A phenylalanine on a loop, set between a glutamate and a proline, was the most distinctive residue of this site. It belonged to our target, a helix-hairpin-helix DNA-binding motif class 1 domain-containing protein from candidate phyla bacteria. Our binder was a nanobody, and a script tried edits on the best design so far, which I will call the reference. Every structure and binding outcome here was computed, and none was measured.

The target sequence was: MLALSGAILLGSGVSLGIGFSQLQVPHPEFQAQGLSQPSQQPDSSVEQAAEFPININTASTLALEALPGIGPSKAAAIAAYREDQGEFKSISEIQNVPGIGPKIYAQIKDLITVK

The starting nanobody was: QVQLQESGGGLVQSGGSLRLSCAASRNLSIFKANGWYRQAPGNQRELVASIISSGRTAYVDSVKGRFTISRDIAENTVYLQMNSLNPEDTAVYYCKGLRKRGDDNYDYWGKGTQVTVSS

Backbone model:
Amino acid sequence: MLALSGAILLGSGVSLGIGFSQLQVPHPEFQAQGLSQPSQQPDSSVEQAAEFPININTASTLALEALPGIGPSKAAAIAAYREDQGEFKSISEIQNVPGIGPKIYAQIKDLITVK
Amino acid sequence: QVQLQESGGGLVQSGGSLRLSCAASRNLSIFKANGWYRQAPGNQRELVASIISSGRTAYVDSVKGRFTISRDIAENTVYLQMNSLNPEDTAVYYCKGLRKRGDDNYDYWGKGTQVTVSS
């Protein structure tokens, strides 16, 4: 019966969601799956409740998705823009983000702020 | 000038329902978004539900499926229908309106209405 020896030690690698172990598990489908976990629930199809106005310099991508016309791709683009170019100095600067033109801006301008 | 006034709070038994109303002194169309917040003793005020001018709504997880926010422009009133209440919903409930003028944002708050859910 030895084998268990490794069980726990699998070792500590499971630092718990820090994302190193799962790739180590080539496939232990049992593993990656077994914990599927309460990570996030996809089904909440979550429309995260958001406090309006949304600060486009600090909001998470999930909070940005509360804006009309802003799905995961555009929210990621907003976050990437502010990380690359720095914080927005005015709400109109959000139009510099790829995919956010005048039509989308008109839908969101009254719901966002730069503080 | 712009005022929000909540009503409809009170004492209700667990499992019961209440409908809160938030009457605006001016046309609701001045608000780009409205929300309901609550504050239990000793806690920070927290968002409960929001609605934007297009009608899109969102809820915090603890009330999803039980609470419904809506706006009635003709009655100048924002509503919060609260069903399946439990004691943890006990709080003062506040209505908020976001008004935007130019680039400036203005928050308008009601004075709050107490909701008490007894077991």

I number each chain sequentially, without an antibody numbering scheme. That phenylalanine was the target's F52, and at the start the binder's A33, S50, I52 and L98 gathered around it. Edits always refer to the binder.

## Design 1

We began with I52A+D107S, which was predicted to be deleterious. The binder's I52, in CDR2, had rested against the target's F52, P68 and L111, while D107 in CDR3 only grazed target P53. The variant could not be placed reliably. Lost hydrophobic bulk was the likelier cause, though the edits were not separated.

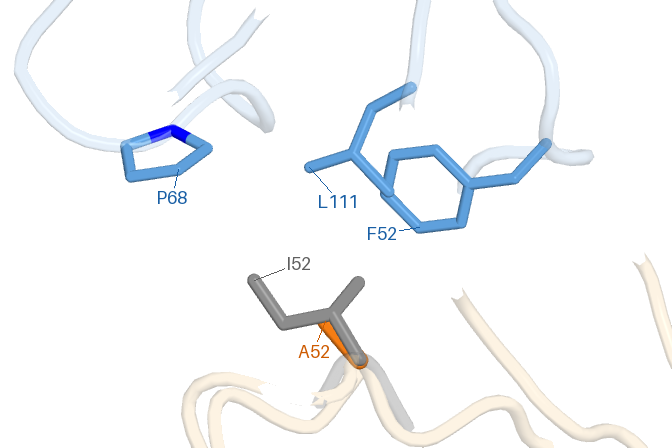
I52A overlaid on the earlier pose near target F52, P68 and L111, with the old side chain gray, the new one orange and target residues blue. The close-ups each come from a single predicted structure, whose polar contacts are dashed; the text counts only contacts that most of the models share.

## Design 2

K32V was predicted to be neutral, and the reference stayed. This CDR1 lysine had formed a salt bridge with the target's D110. Valine gave that up but touched both D110 and L111, and the pose shifted, bringing binder R56 against target P68. The new packing may have offset the lost charge pair.

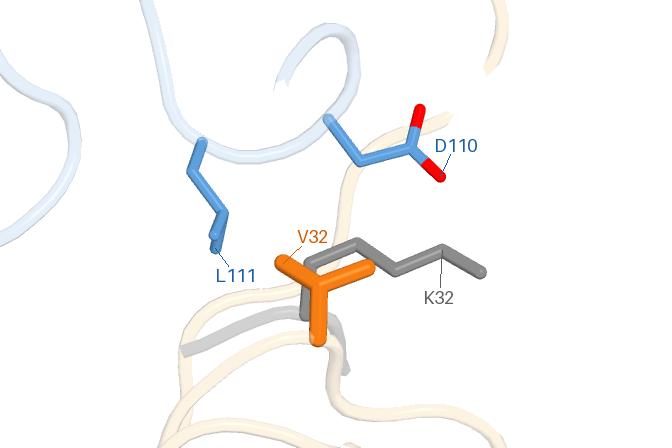
K32V beside target D110 and L111.

## Design 3

I52R was inferior by the score. Isoleucine's contacts with target F52, P68 and L111 gave way to an uncertain placement of the binder. A long, charged side chain presumably suited that nonpolar patch poorly.

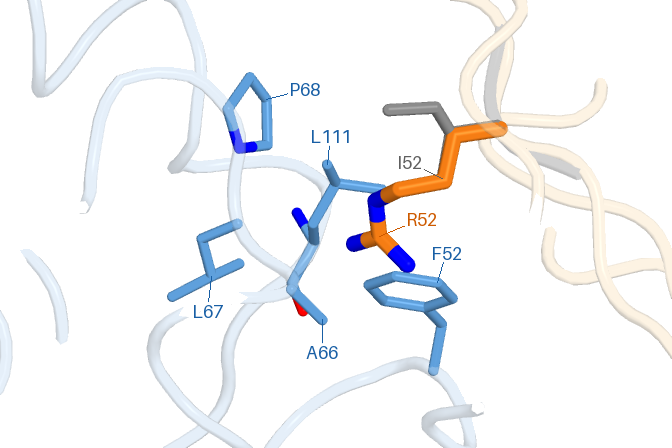
I52R overlaid on the earlier pose among target F52, A66, L67, P68 and L111.

## Design 4

With K32V+A58S, the modelled interface improved, and both edits entered the reference. The pose shifted, and valine again lay against target D110 without a salt bridge. In CDR2, alanine had touched target A49, whereas serine hydrogen-bonded to the backbone of A50. Since K32V alone had been neutral, the serine probably supplied the gain, perhaps helped by the valine.

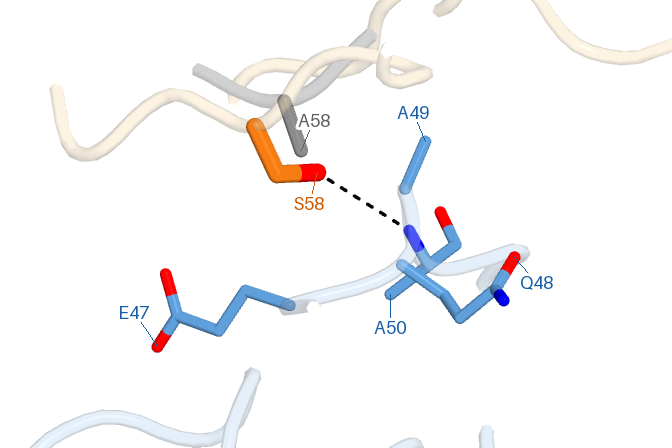
A58S beside target E47, Q48, A49 and A50.

## Design 5

R56K left the modelled interaction about the same and was not kept. In CDR2, arginine had hydrogen-bonded to the backbone of target E65 and L67. Lysine, also a positively charged donor, reached the backbone of E65 and A66 and leaned on A66. Binder S58 and Y59 gained contact with target A49, while binder N105 lost its hydrogen bond to target T113, apparently an even trade.

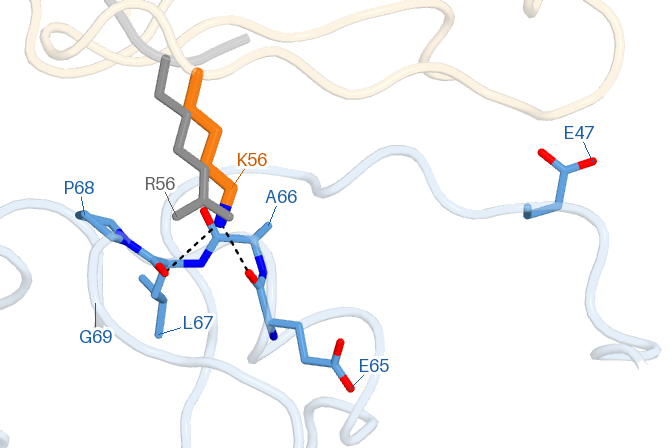
R56K near target E65, A66, L67 and P68.

## Design 6

S50L+R56V was disfavored by the calculation. The binder's S50, in CDR2, had hydrogen-bonded to the backbone of target A50 and touched F52, while R56 bonded to the backbone of E65 and L67. Neither new side chain could donate a hydrogen bond. No dependable pose emerged, and either edit could have been responsible.

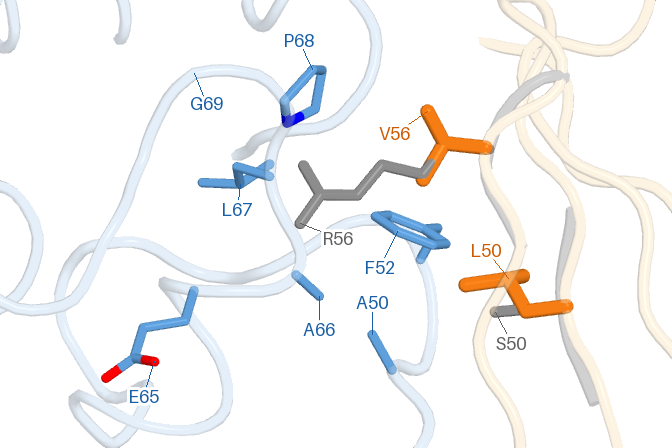
S50L+R56V overlaid on the earlier pose near target A50, F52, E65 and L67.

## Design 7

R56N+L98P was far inferior by the score, with no trustworthy pose. Asparagine may have been too short for arginine's bonds to the target backbone. In CDR3, L98 had covered target F52 and P53, and proline could have both reduced that cover and distorted the loop.

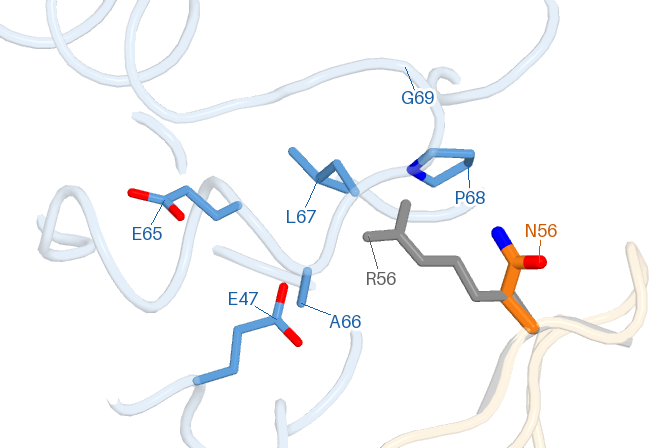
R56N overlaid on the earlier pose near target E65, A66 and L67.

## Design 8

With S50Y+Y59T, the modelled interface deteriorated sharply. The binder's Y59, in CDR2, had only brushed target E47, Q48 and A49, whereas S50 sat close against A50 and F52. The variant's position was unresolved. I suspect tyrosine crowded the serine's space, although the threonine may also have mattered.

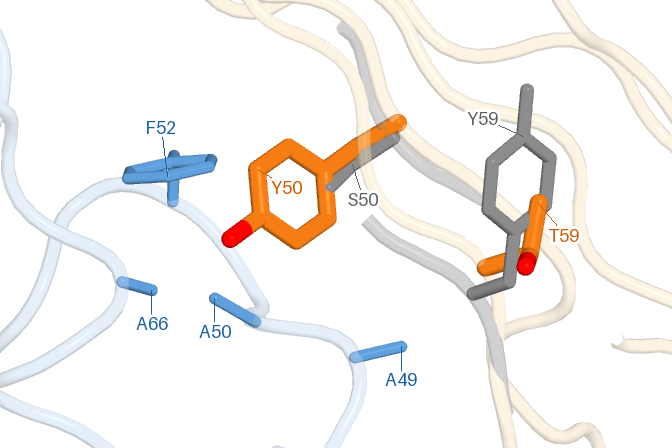
S50Y+Y59T overlaid on the earlier pose near target A49, A50, F52 and A66.

## Design 9

S58Y made the modelled interaction much stronger and became the reference. Serine had offered a hydrogen bond to the backbone of target A50. Tyrosine spread across A49, A50, F52 and A66 and hydrogen-bonded to the backbone of A66, while binder Y59 gained a backbone-to-backbone bond with target A49. The ring seemed to fill nonpolar space that smaller residues left open, with its hydroxyl anchoring the far end.

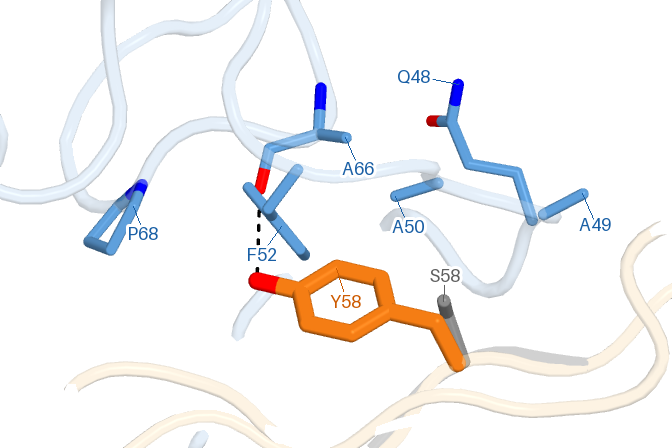
S58Y, with the old binder overlaid on the new pose, near target A49, A50, F52 and A66.

## Design 10

S50H+Y58I was strongly disfavored by the calculation, and the binder found no convincing position. Histidine put a ring where serine had bonded to the backbone of target A50. Isoleucine lacked the flat face and hydroxyl with which tyrosine had engaged F52 and A66. Crowding, lost contact or both could explain it.

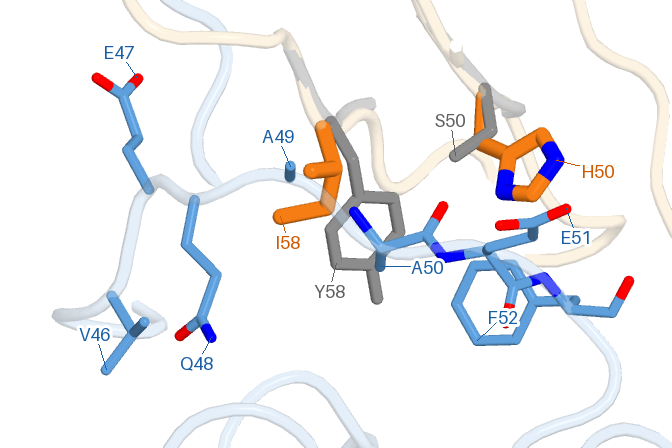
S50H+Y58I overlaid on the earlier pose near target A49, A50, E51 and F52.

## Design 11

S50Y+L98F was predicted to be highly deleterious. Aromatic rings replaced the serine bonded to target A50 and the leucine lying on F52 and P53, and the pose became unreliable. Every enlargement of binder S50 had now fared poorly, suggesting limited room, but always alongside another edit.

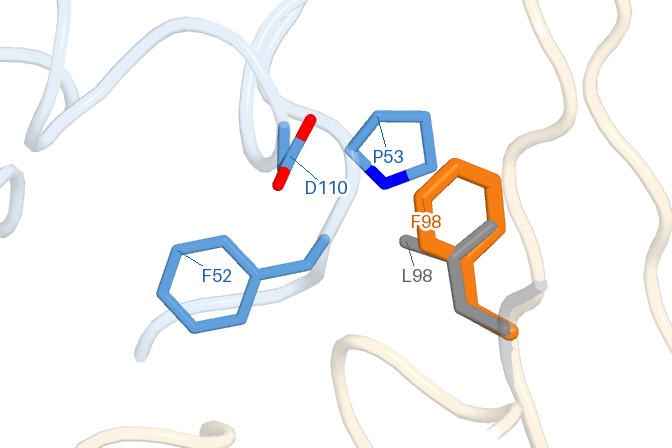
L98F overlaid on the earlier pose near target F52, P53 and D110.

## Design 12

R56K, now tried alongside Y58, was predicted to be neutral and was not adopted. In this reference, arginine hydrogen-bonded to target S44, whereas lysine only skimmed A66. That particular bond therefore seemed dispensable.

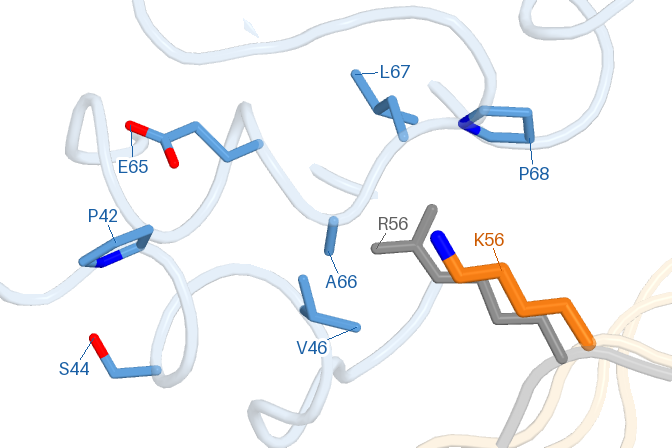
R56K near target S44, E65 and A66.

## Design 13

Y58G+K100Y made the modelled interaction weaker. Glycine gave up tyrosine's packing and its bond to target A66, merely grazing E47 to A49. In CDR3, K100 had hydrogen-bonded to the backbone of target K109 and I112, but tyrosine kept only the contact with D110. Binder K64 and N105 also lost hydrogen bonds. New contacts from binder V32, S50 and R56 apparently could not compensate.

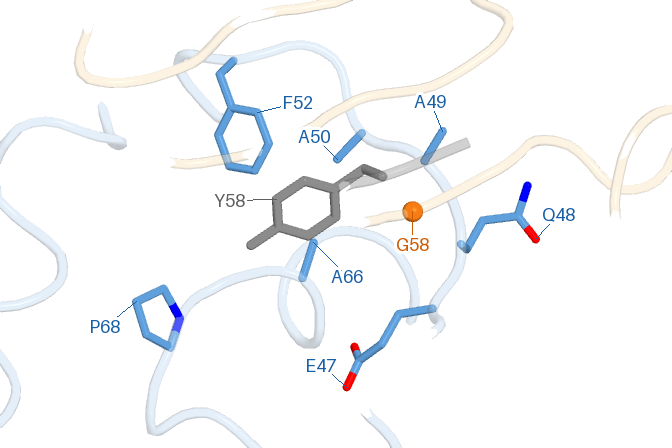
Y58G near target A49, A50, F52 and A66.

## Design 14

With L98D, the modelled interface deteriorated greatly, leaving no credible pose. Leucine had shielded target F52 and P53, and aspartate would have put a charge against those nonpolar rings. Together with the paired proline and phenylalanine edits, this suggested a need for both hydrophobicity and the right shape.

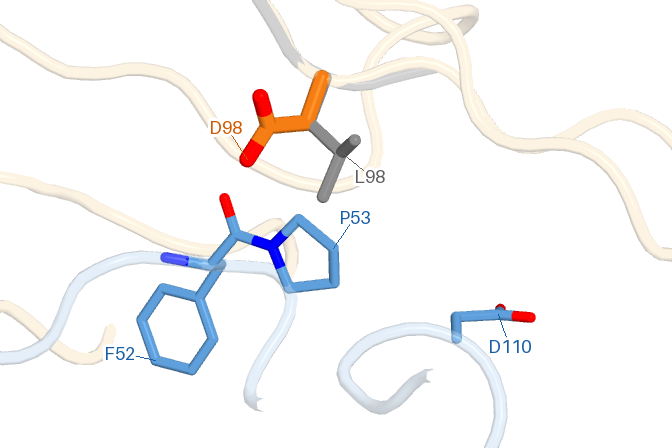
L98D overlaid on the earlier pose near target F52, P53 and D110.

## Design 15

R56I+D104E was inferior by the score. Isoleucine lost arginine's hydrogen bond to target S44 and hardly reached P68, while the CDR3 glutamate preserved aspartate's salt bridge with target K115. Binder K64 lost its bond to the backbone of target E47, and binder D61 came close to that same acid. Since lysine had shed the S44 bond harmlessly, lost positive charge or this repulsion seemed likelier explanations.

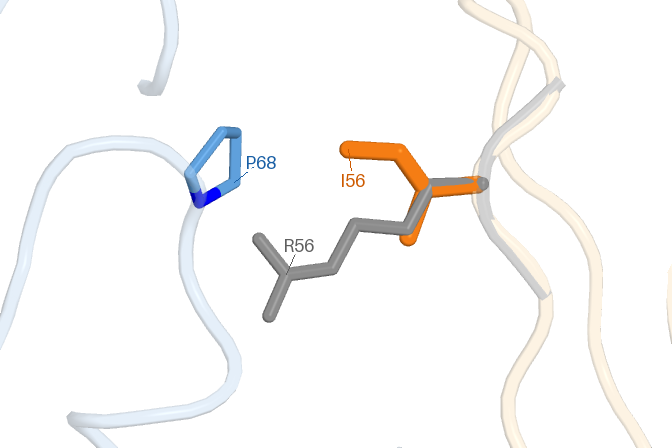
R56I, with the old binder overlaid on the new pose, near target P68.

## Design 16

I30R+N105H was favored by the calculation, and both edits were carried forward. Neither residue at position 30, in CDR1, made lasting target contact. In CDR3, histidine kept asparagine's contact with target P53 but traded the hydrogen bond to T113 for one to the backbone of D110. Binder K100 gained a salt bridge with D110 and lost its bond to target I112. The contacts pointed toward histidine, though arginine might have helped indirectly.

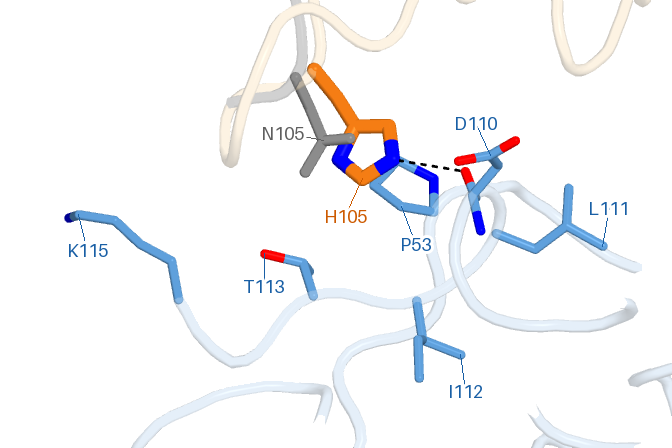
N105H near target P53, D110 and T113.

## Design 17

I52L was predicted to be deleterious, so the reference stood. Leucine touched target F52, P68 and L111 just as isoleucine had, but binder A33 lost contact with F52. Branching at a different carbon may have disturbed the fit, although the contacts explained this only partly.

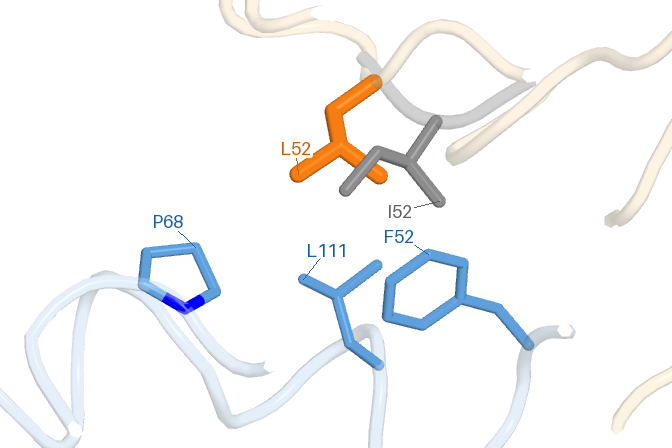
I52L among target F52, P68 and L111.

## What the predictions favored

The best was design 16, far superior to the start by the score and with a confidently modelled interface. It carried I30R+K32V+A58Y+N105H.

Its sequence was: QVQLQESGGGLVQSGGSLRLSCAASRNLSRFVANGWYRQAPGNQRELVASIISSGRTYYVDSVKGRFTISRDIAENTVYLQMNSLNPEDTAVYYCKGLRKRGDDHYDYWGKGTQVTVSS

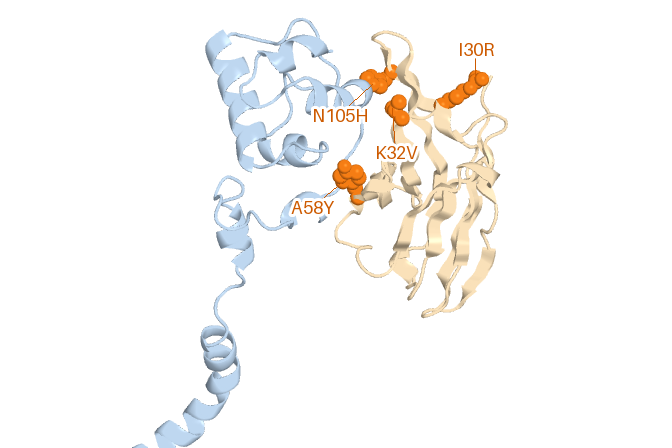
The final complex, with the target pale blue, the binder pale orange and side chains that differ from the start as orange spheres.

So what did this target want? The predictions favored a close hydrophobic fit around its F52, supplied by binder A33, I52, L98 and Y58. Isoleucine beat even leucine at 52, and tyrosine at 58 brought the largest gain, combining broad packing with a bond to the target backbone.

Around that core, the favored designs hydrogen-bonded to the target's main chain through binder S50, Y59, K96, K100 and H105, with K100 also pairing with target D110. Binder position 56 accepted arginine or lysine, and 32 tolerated valine. In the framework, Y37, L47, V60 and K64 met the target's E47 to E51 stretch, but were never varied.

The clearest things to avoid, by these predictions, were arginine at binder position 52 and aspartate at 98, both charges against the nonpolar core. Judging less securely from paired edits, the calculation also disfavored enlarging S50, replacing Y58 and removing the positive charge at 56 or 100.